Designing a minibinder against a Legionellales 8-oxo-dGTP diphosphatase

The surface covered by this binder consisted of a beta strand and a neighbouring helix on an 8-oxo-dGTP diphosphatase from Legionellales. The binder, a 63-residue miniprotein, met it with its own first strand and first helix. All structures and shifts in binding described here were computational predictions, and none was checked by experiment.

Target sequence, possibly one domain of the enzyme: MASTSQVSVAIGVIRQDASILVTRRLPSVDCPNLWEFPGGKMQQHETVEAGLARELYEEINIQVVSCRPVVQFRHVYSHAIVTAYVYLIQHYLGEPKSIEGQQMQWVTLEEILDLNMLDANKVIISQL

Starting binder: GPTLKERVAAAFDEIARIAKEFRAELVSIDTRENPDGSVTIEVRLIDAEGNELPLHYDLPPDN

At the outset, binder residues Val27, Ile29, Thr31 and Glu33 made backbone hydrogen bonds to Gln72, Arg74 and Val76 of the target strand. The binder's Phe12 and Leu26 reached the target helix, which carries Asp119, Ala120, Lys122, Val123, Ser126 and Gln127. Each variant was built on the best design so far, the incumbent, and compared with it. All changes were to the binder.

1. S28P with E33K was predicted to destabilize the complex severely. In the binder's first strand, Ser28 had rested against the target's Gln72, while Glu33 paired with Val76 and touched Tyr77. The variant could not be placed reliably on the target. Proline lacks a backbone NH and fits poorly within a sheet, so it may have distorted the strand, though the charge reversal could also have contributed.

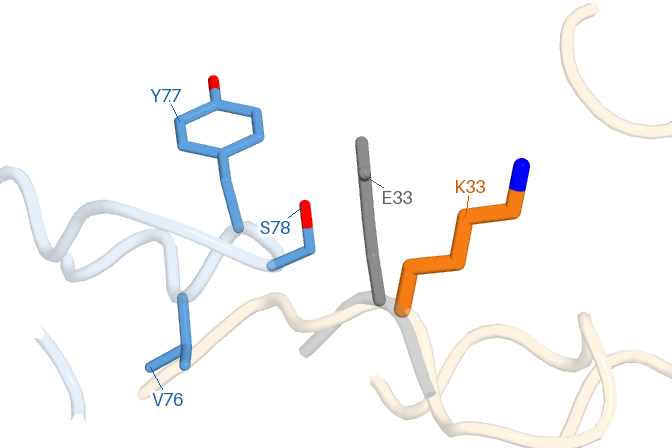
E33K overlaid on the earlier pose beside target Val76, Tyr77 and Ser78, with the old side chain gray, the new one orange and target residues blue. Only one of the repeated predictions is pictured each time, with dashes for its possible hydrogen bonds; the description keeps to bonds found in a majority of the models.

2. D13S with S28T was predicted to boost binding. In the binder's helix, Asp13 had made no consistent contact, whereas Ser13 hydrogen-bonded to the target's Lys122. Thr28 kept the contact with Gln72, and its branched side chain generally suits a strand. Either change could have helped, even though the binder's Leu26 lost touch with Val71. Both were carried forward in the new incumbent.

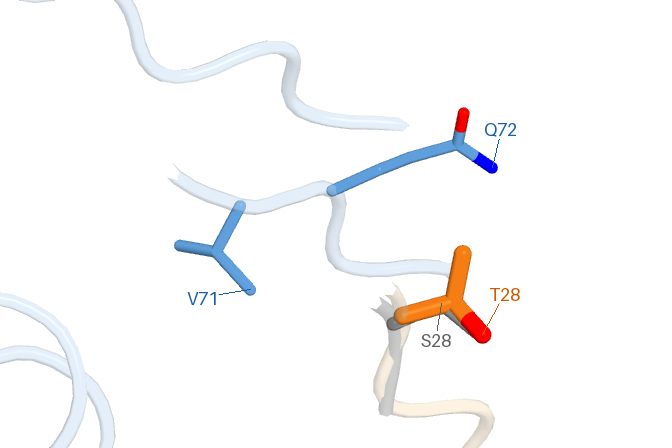
S28T beside target Val71 and Gln72.

3. R17E with V39K gave a much poorer predicted binder. Neither position 17 in the helix nor position 39 in the second strand engaged the target before or after, so the contacts offered no explanation. An effect on the binder's own fold was one possibility.

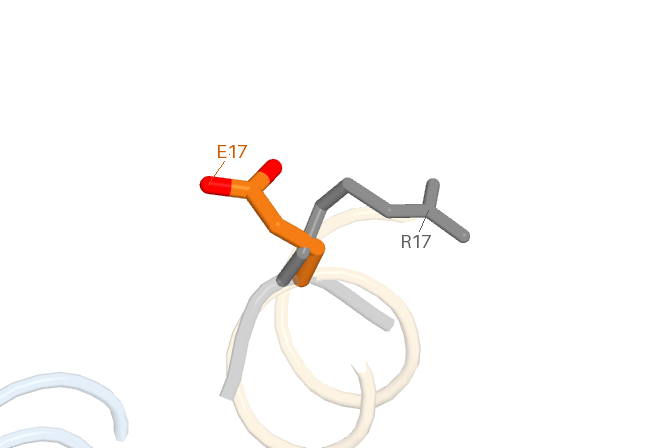
R17E, with no target residue near enough to draw.

4. L26T with T28P was predicted to diminish binding. Leu26, early in the binder's first strand, had lain against the target's Val123 and Gln127, with a backbone hydrogen bond to the latter. The binder shifted, neither new residue held a contact, and its Phe12 left Val123. A smaller, more polar side chain at 26 and a proline within the strand were both plausible causes.

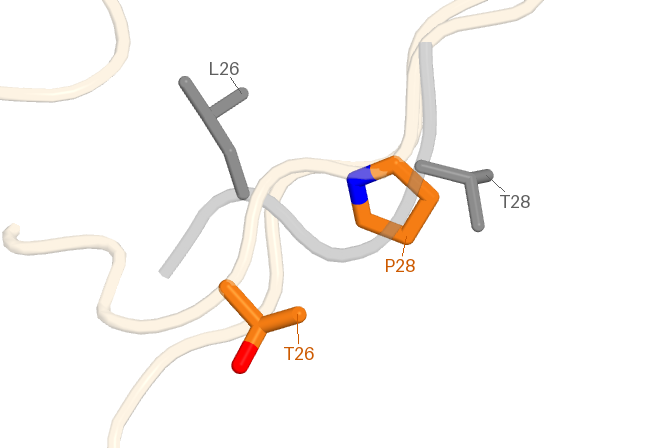
L26T and T28P with the two binders overlaid and no target residue near enough to draw.

5. F12M with A19F left predicted binding essentially unchanged. In the binder's helix, Met12 touched the target's Ala120 instead of Asp119 and Val123, while Phe19 reached Val123 and Gln127, where alanine had only grazed the target helix. The binder's Leu26 moved from that helix to Pro69 and Val70, and Val27 gained a backbone bond to Val70. Gains and losses apparently balanced, and the incumbent stayed.

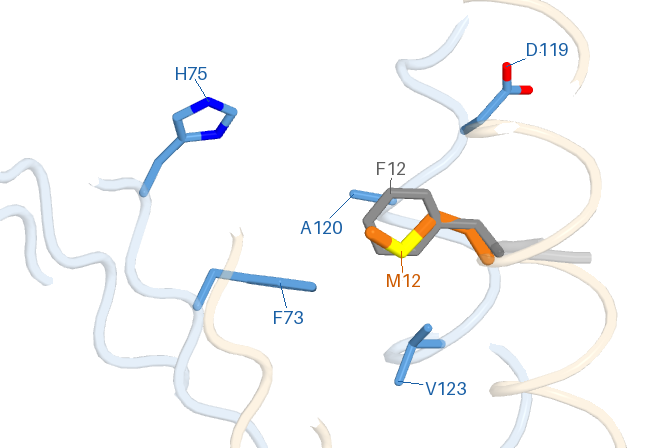
F12M among target Phe73, His75, Asp119, Ala120 and Val123.

6. With V27D and I29Q, the design was predicted to bind far more weakly. Both original residues had paired with the target strand, and Ile29 had also nestled against the target's Phe73 and Val123. No dependable pose emerged. Polar replacements probably sacrificed both that hydrophobic contact and the strand preference of valine and isoleucine.

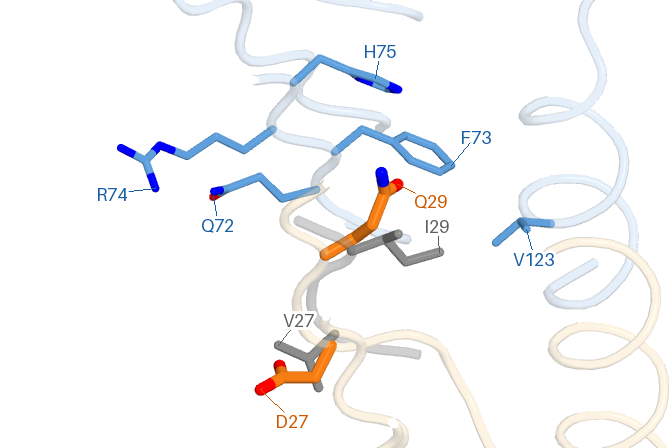
I29Q and V27D overlaid on the earlier pose, near target Gln72, Phe73, Arg74, His75 and Val123.

7. A9Y with F12K was predicted to diminish binding sharply. From the binder's helix, Ala9 had touched the target's Asp119, and Phe12 both Asp119 and Val123. The variant's placement was uncertain. Despite the nearby aspartate, lysine may have been ill suited to a largely nonpolar patch, and tyrosine may have been too big for the space alanine occupied.

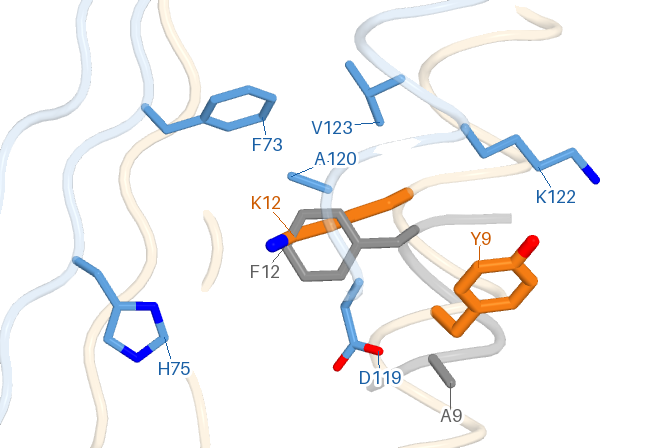
F12K and A9Y near target Phe73, Asp119, Ala120, Lys122 and Val123.

8. A24R with I29K made a far poorer predicted binder. Ala24, in the loop before the binder's first strand, had formed a backbone hydrogen bond to the target's Gln127. The model did not settle on a convincing arrangement. Putting a charge where Ile29 had met Phe73 and Val123 was a likely cost, although the arginine's share was unknown.

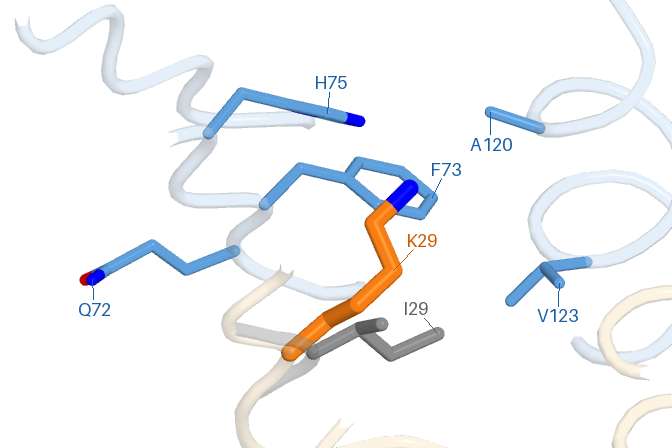
I29K overlaid on the earlier pose, among target Gln72, Phe73, His75, Ala120 and Val123.

9. The pair A9V and E25M was predicted to bind more weakly. Val9 touched the target's Asp119 as alanine had, and Met25, at the start of the binder's strand, brushed Gln127 as glutamate had. These similar contacts did not account for the decline, though valine is generally less comfortable in a helix than alanine.

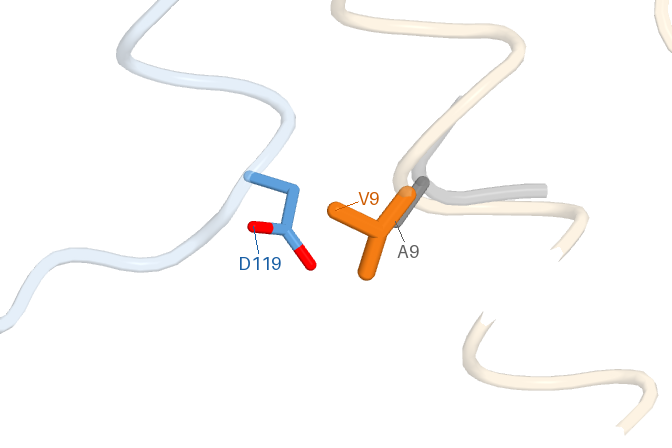
A9V beside target Asp119.

10. G1M with E25D made no appreciable difference to predicted binding. The binder's first residue remained out of contact, and Asp25 skimmed the target's Gln127 just as Glu25 had. Shortening an acidic side chain at the rim apparently mattered little, and neither change was kept.

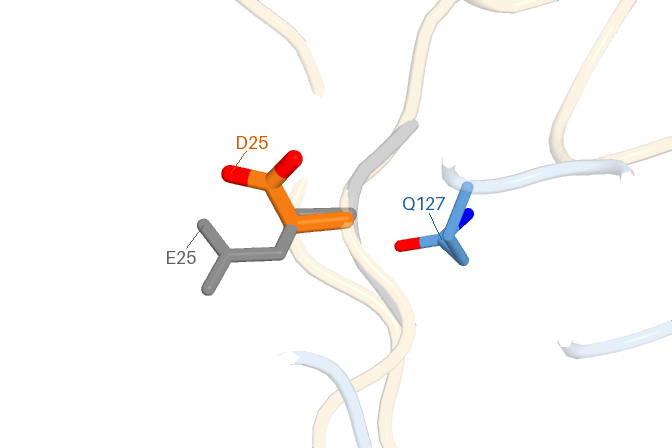
E25D beside target Gln127.

11. F12W with T31V was predicted to bind about as tightly as the incumbent. The larger Trp12 kept the target's Asp119 and Val123 and added Phe73 and Ala120. Val31, similar in shape to threonine, preserved the backbone bonds to Arg74 and Val76 and the contact with His75. The binder's Ile15 also gained Val123, and Leu26 and Ile29 gained Val71. This broader contact brought no predicted advantage, so the incumbent remained.

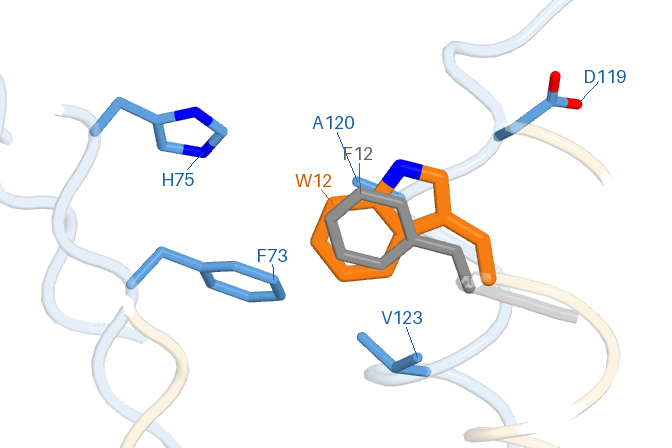
F12W among target Phe73, His75, Asp119, Ala120 and Val123.

12. I15F with I29E was predicted to destabilize the complex greatly. Ile15, in the binder's helix, had only grazed the target's Val123, while Ile29 had been central to the strand pairing. The binder adopted a different pose in which neither new residue engaged the target. Burying a carboxylate against Phe73 and Val123 would probably be costly, and Phe15 may have added crowding.

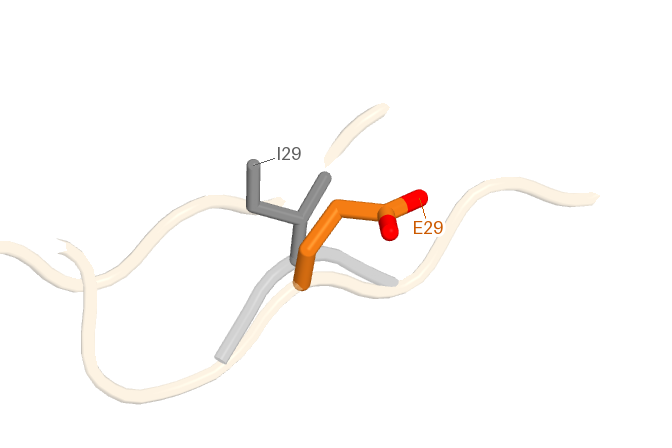
I29E with the two binders overlaid and no target residue near enough to draw.

13. Pairing I15F with I29M also gave a much poorer predicted binder. No trustworthy pose replaced the one in which Ile29 met the target's Phe73 and Val123. Methionine is nonpolar, so buried charge could not be the explanation here. The site may have needed isoleucine's branched shape, or Phe15, shared with the previous variant, may have been disruptive in itself.

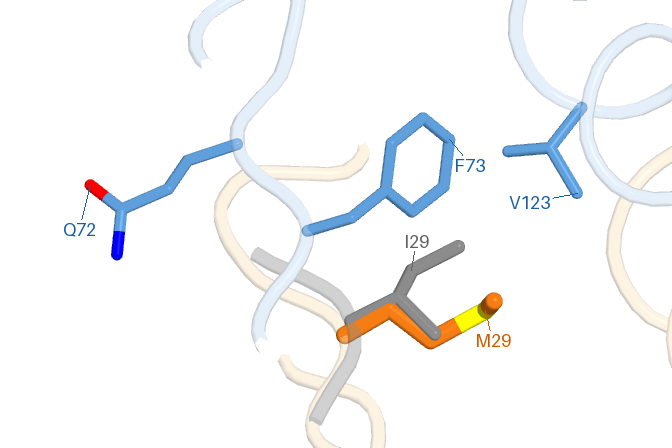
I29M beside target Gln72, Phe73 and Val123.

14. F12L with A24S was predicted to diminish binding substantially. Leu12 retained phenylalanine's contacts with the target's Asp119 and Val123. Ser24, however, lost the loop's backbone bond to Gln127 and made only glancing contact, while the binder's Leu26 came off Val123. A loosened loop might have been responsible, as might the smaller side chain at 12.

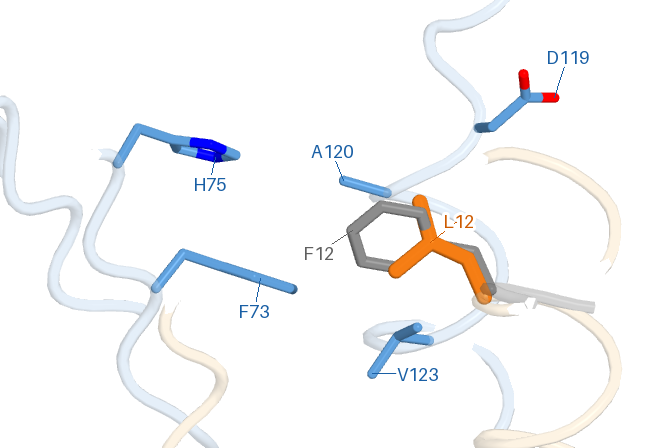
F12L among target Phe73, His75, Asp119, Ala120 and Val123.

15. A24P with H56R was predicted to stabilize the complex considerably. Pro24 rested against the target's Gln127 in place of alanine's backbone bond, while position 56, in the third strand, stayed out of contact. The binder's Ala19 gained a backbone bond to Gln127, Ile15 settled onto Val123, and Leu26 reached Pro69. In exchange, Phe12 and Leu26 left Val123, and Leu26 lost its bond to Gln127. Proline may have stiffened the loop in a favorable shape, though an indirect effect of Arg56 could not be excluded. Both changes entered the new incumbent.

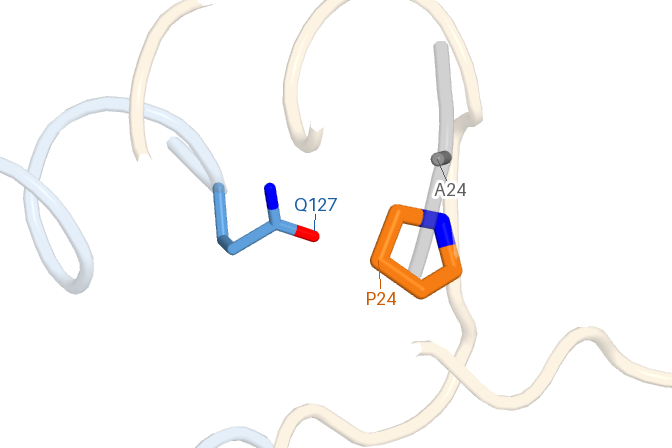
A24P beside target Gln127.

16. T28N with R32L had no clear effect on predicted binding. Before and after, these strand positions only brushed the target's Gln72 and Val76, respectively, and the binder's Glu33 picked up a contact with His75. Such marginal side chains seemed to allow some variety. The incumbent was retained.

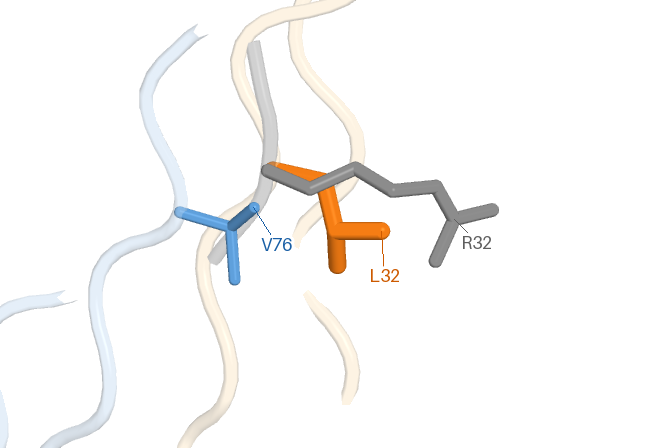
R32L beside target Val76.

17. I15Y with K20E was predicted to bind much more weakly. Tyr15 traded isoleucine's contact with the target's Val123 for a hydrogen bond to Gln127, and Glu20 lost lysine's light touch on Ser126 and Gln127. Although Thr28 gained contact with Gln72, the binder's Ala9, Phe12 and Ser13 lost contacts with Asp119, Ala120 and Lys122, respectively. The bulky ring may have pried the helices apart, consistent with both Phe15 variants, but the charge reversal was not tested separately.

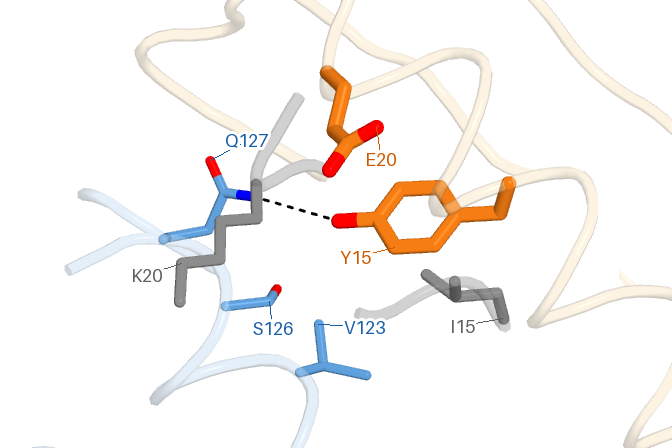
I15Y and K20E near target Val123, Ser126 and Gln127.

18. P24T with L26I yielded a markedly poorer predicted binder. Thr24 kept only faint contact with the target's Gln127. Whereas Leu26 had lain along Pro69, Val70 and Val71, Ile26 met Val123 and Gln127, making a backbone bond to the latter. The binder's Thr28 gained Gln72, but Ile15 left Val123, Ala16 left Lys122, and Ala19 lost its bond to Gln127. The two changes apparently undid much of the arrangement that had arrived with variant 15.

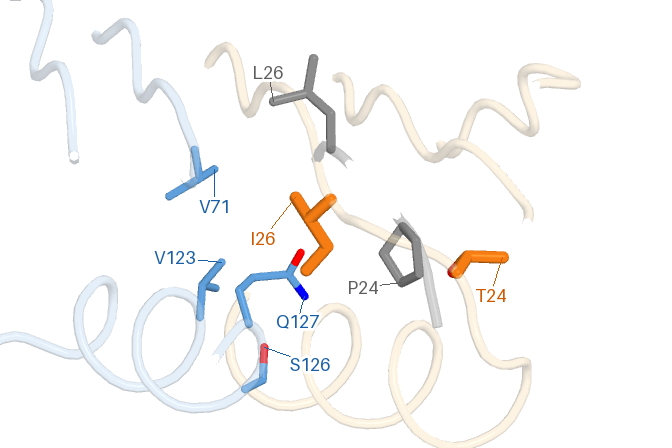
L26I and P24T with the two binders overlaid, near target Val71, Val123, Ser126 and Gln127.

The best design overall was variant 15, carrying D13S, A24P, S28T and H56R. It was predicted to bind far more tightly than the starting design, and its interface was modelled with confidence.

Final binder: GPTLKERVAAAFSEIARIAKEFRPELVTIDTRENPDGSVTIEVRLIDAEGNELPLRYDLPPDN

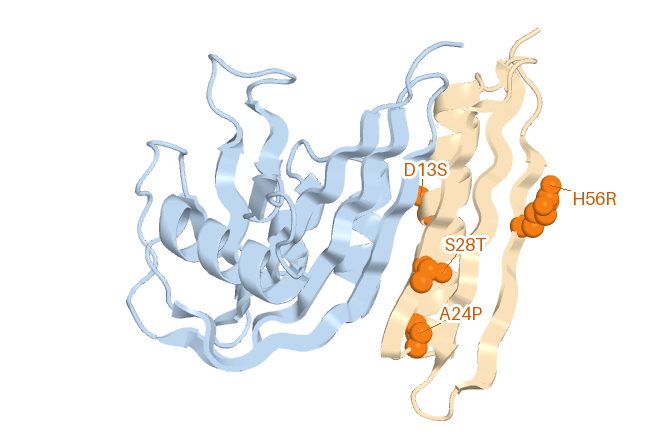
The final complex, with the target pale blue, the binder pale orange and side chains that differ from the start as orange spheres.

Every variant carried two changes, so the preferences at individual positions remained inferences. The predictions favored an intact binder strand, with Val27, Ile29, Thr31 and Glu33 pairing through their backbones with the target's Val70, Gln72, Arg74 and Val76. They favored branched, nonpolar isoleucine at 29 against Phe73 and Val123, and leucine at 26 along Pro69 to Val71. Positions 25, 28, 31 and 32 each accepted an alternative.

Against the target helix, the predictions favored a small alanine at 9 by Asp119, a large nonpolar residue at 12 (phenylalanine, with methionine and tryptophan tolerated), serine at 13 by Lys122, and isoleucine at 15 on Val123. Proline in the loop at 24 appeared to suit Gln127. They disfavored proline within the strand at 28, aromatic rings at 15, lysine or leucine at 12, and every replacement tried at 26 and 29.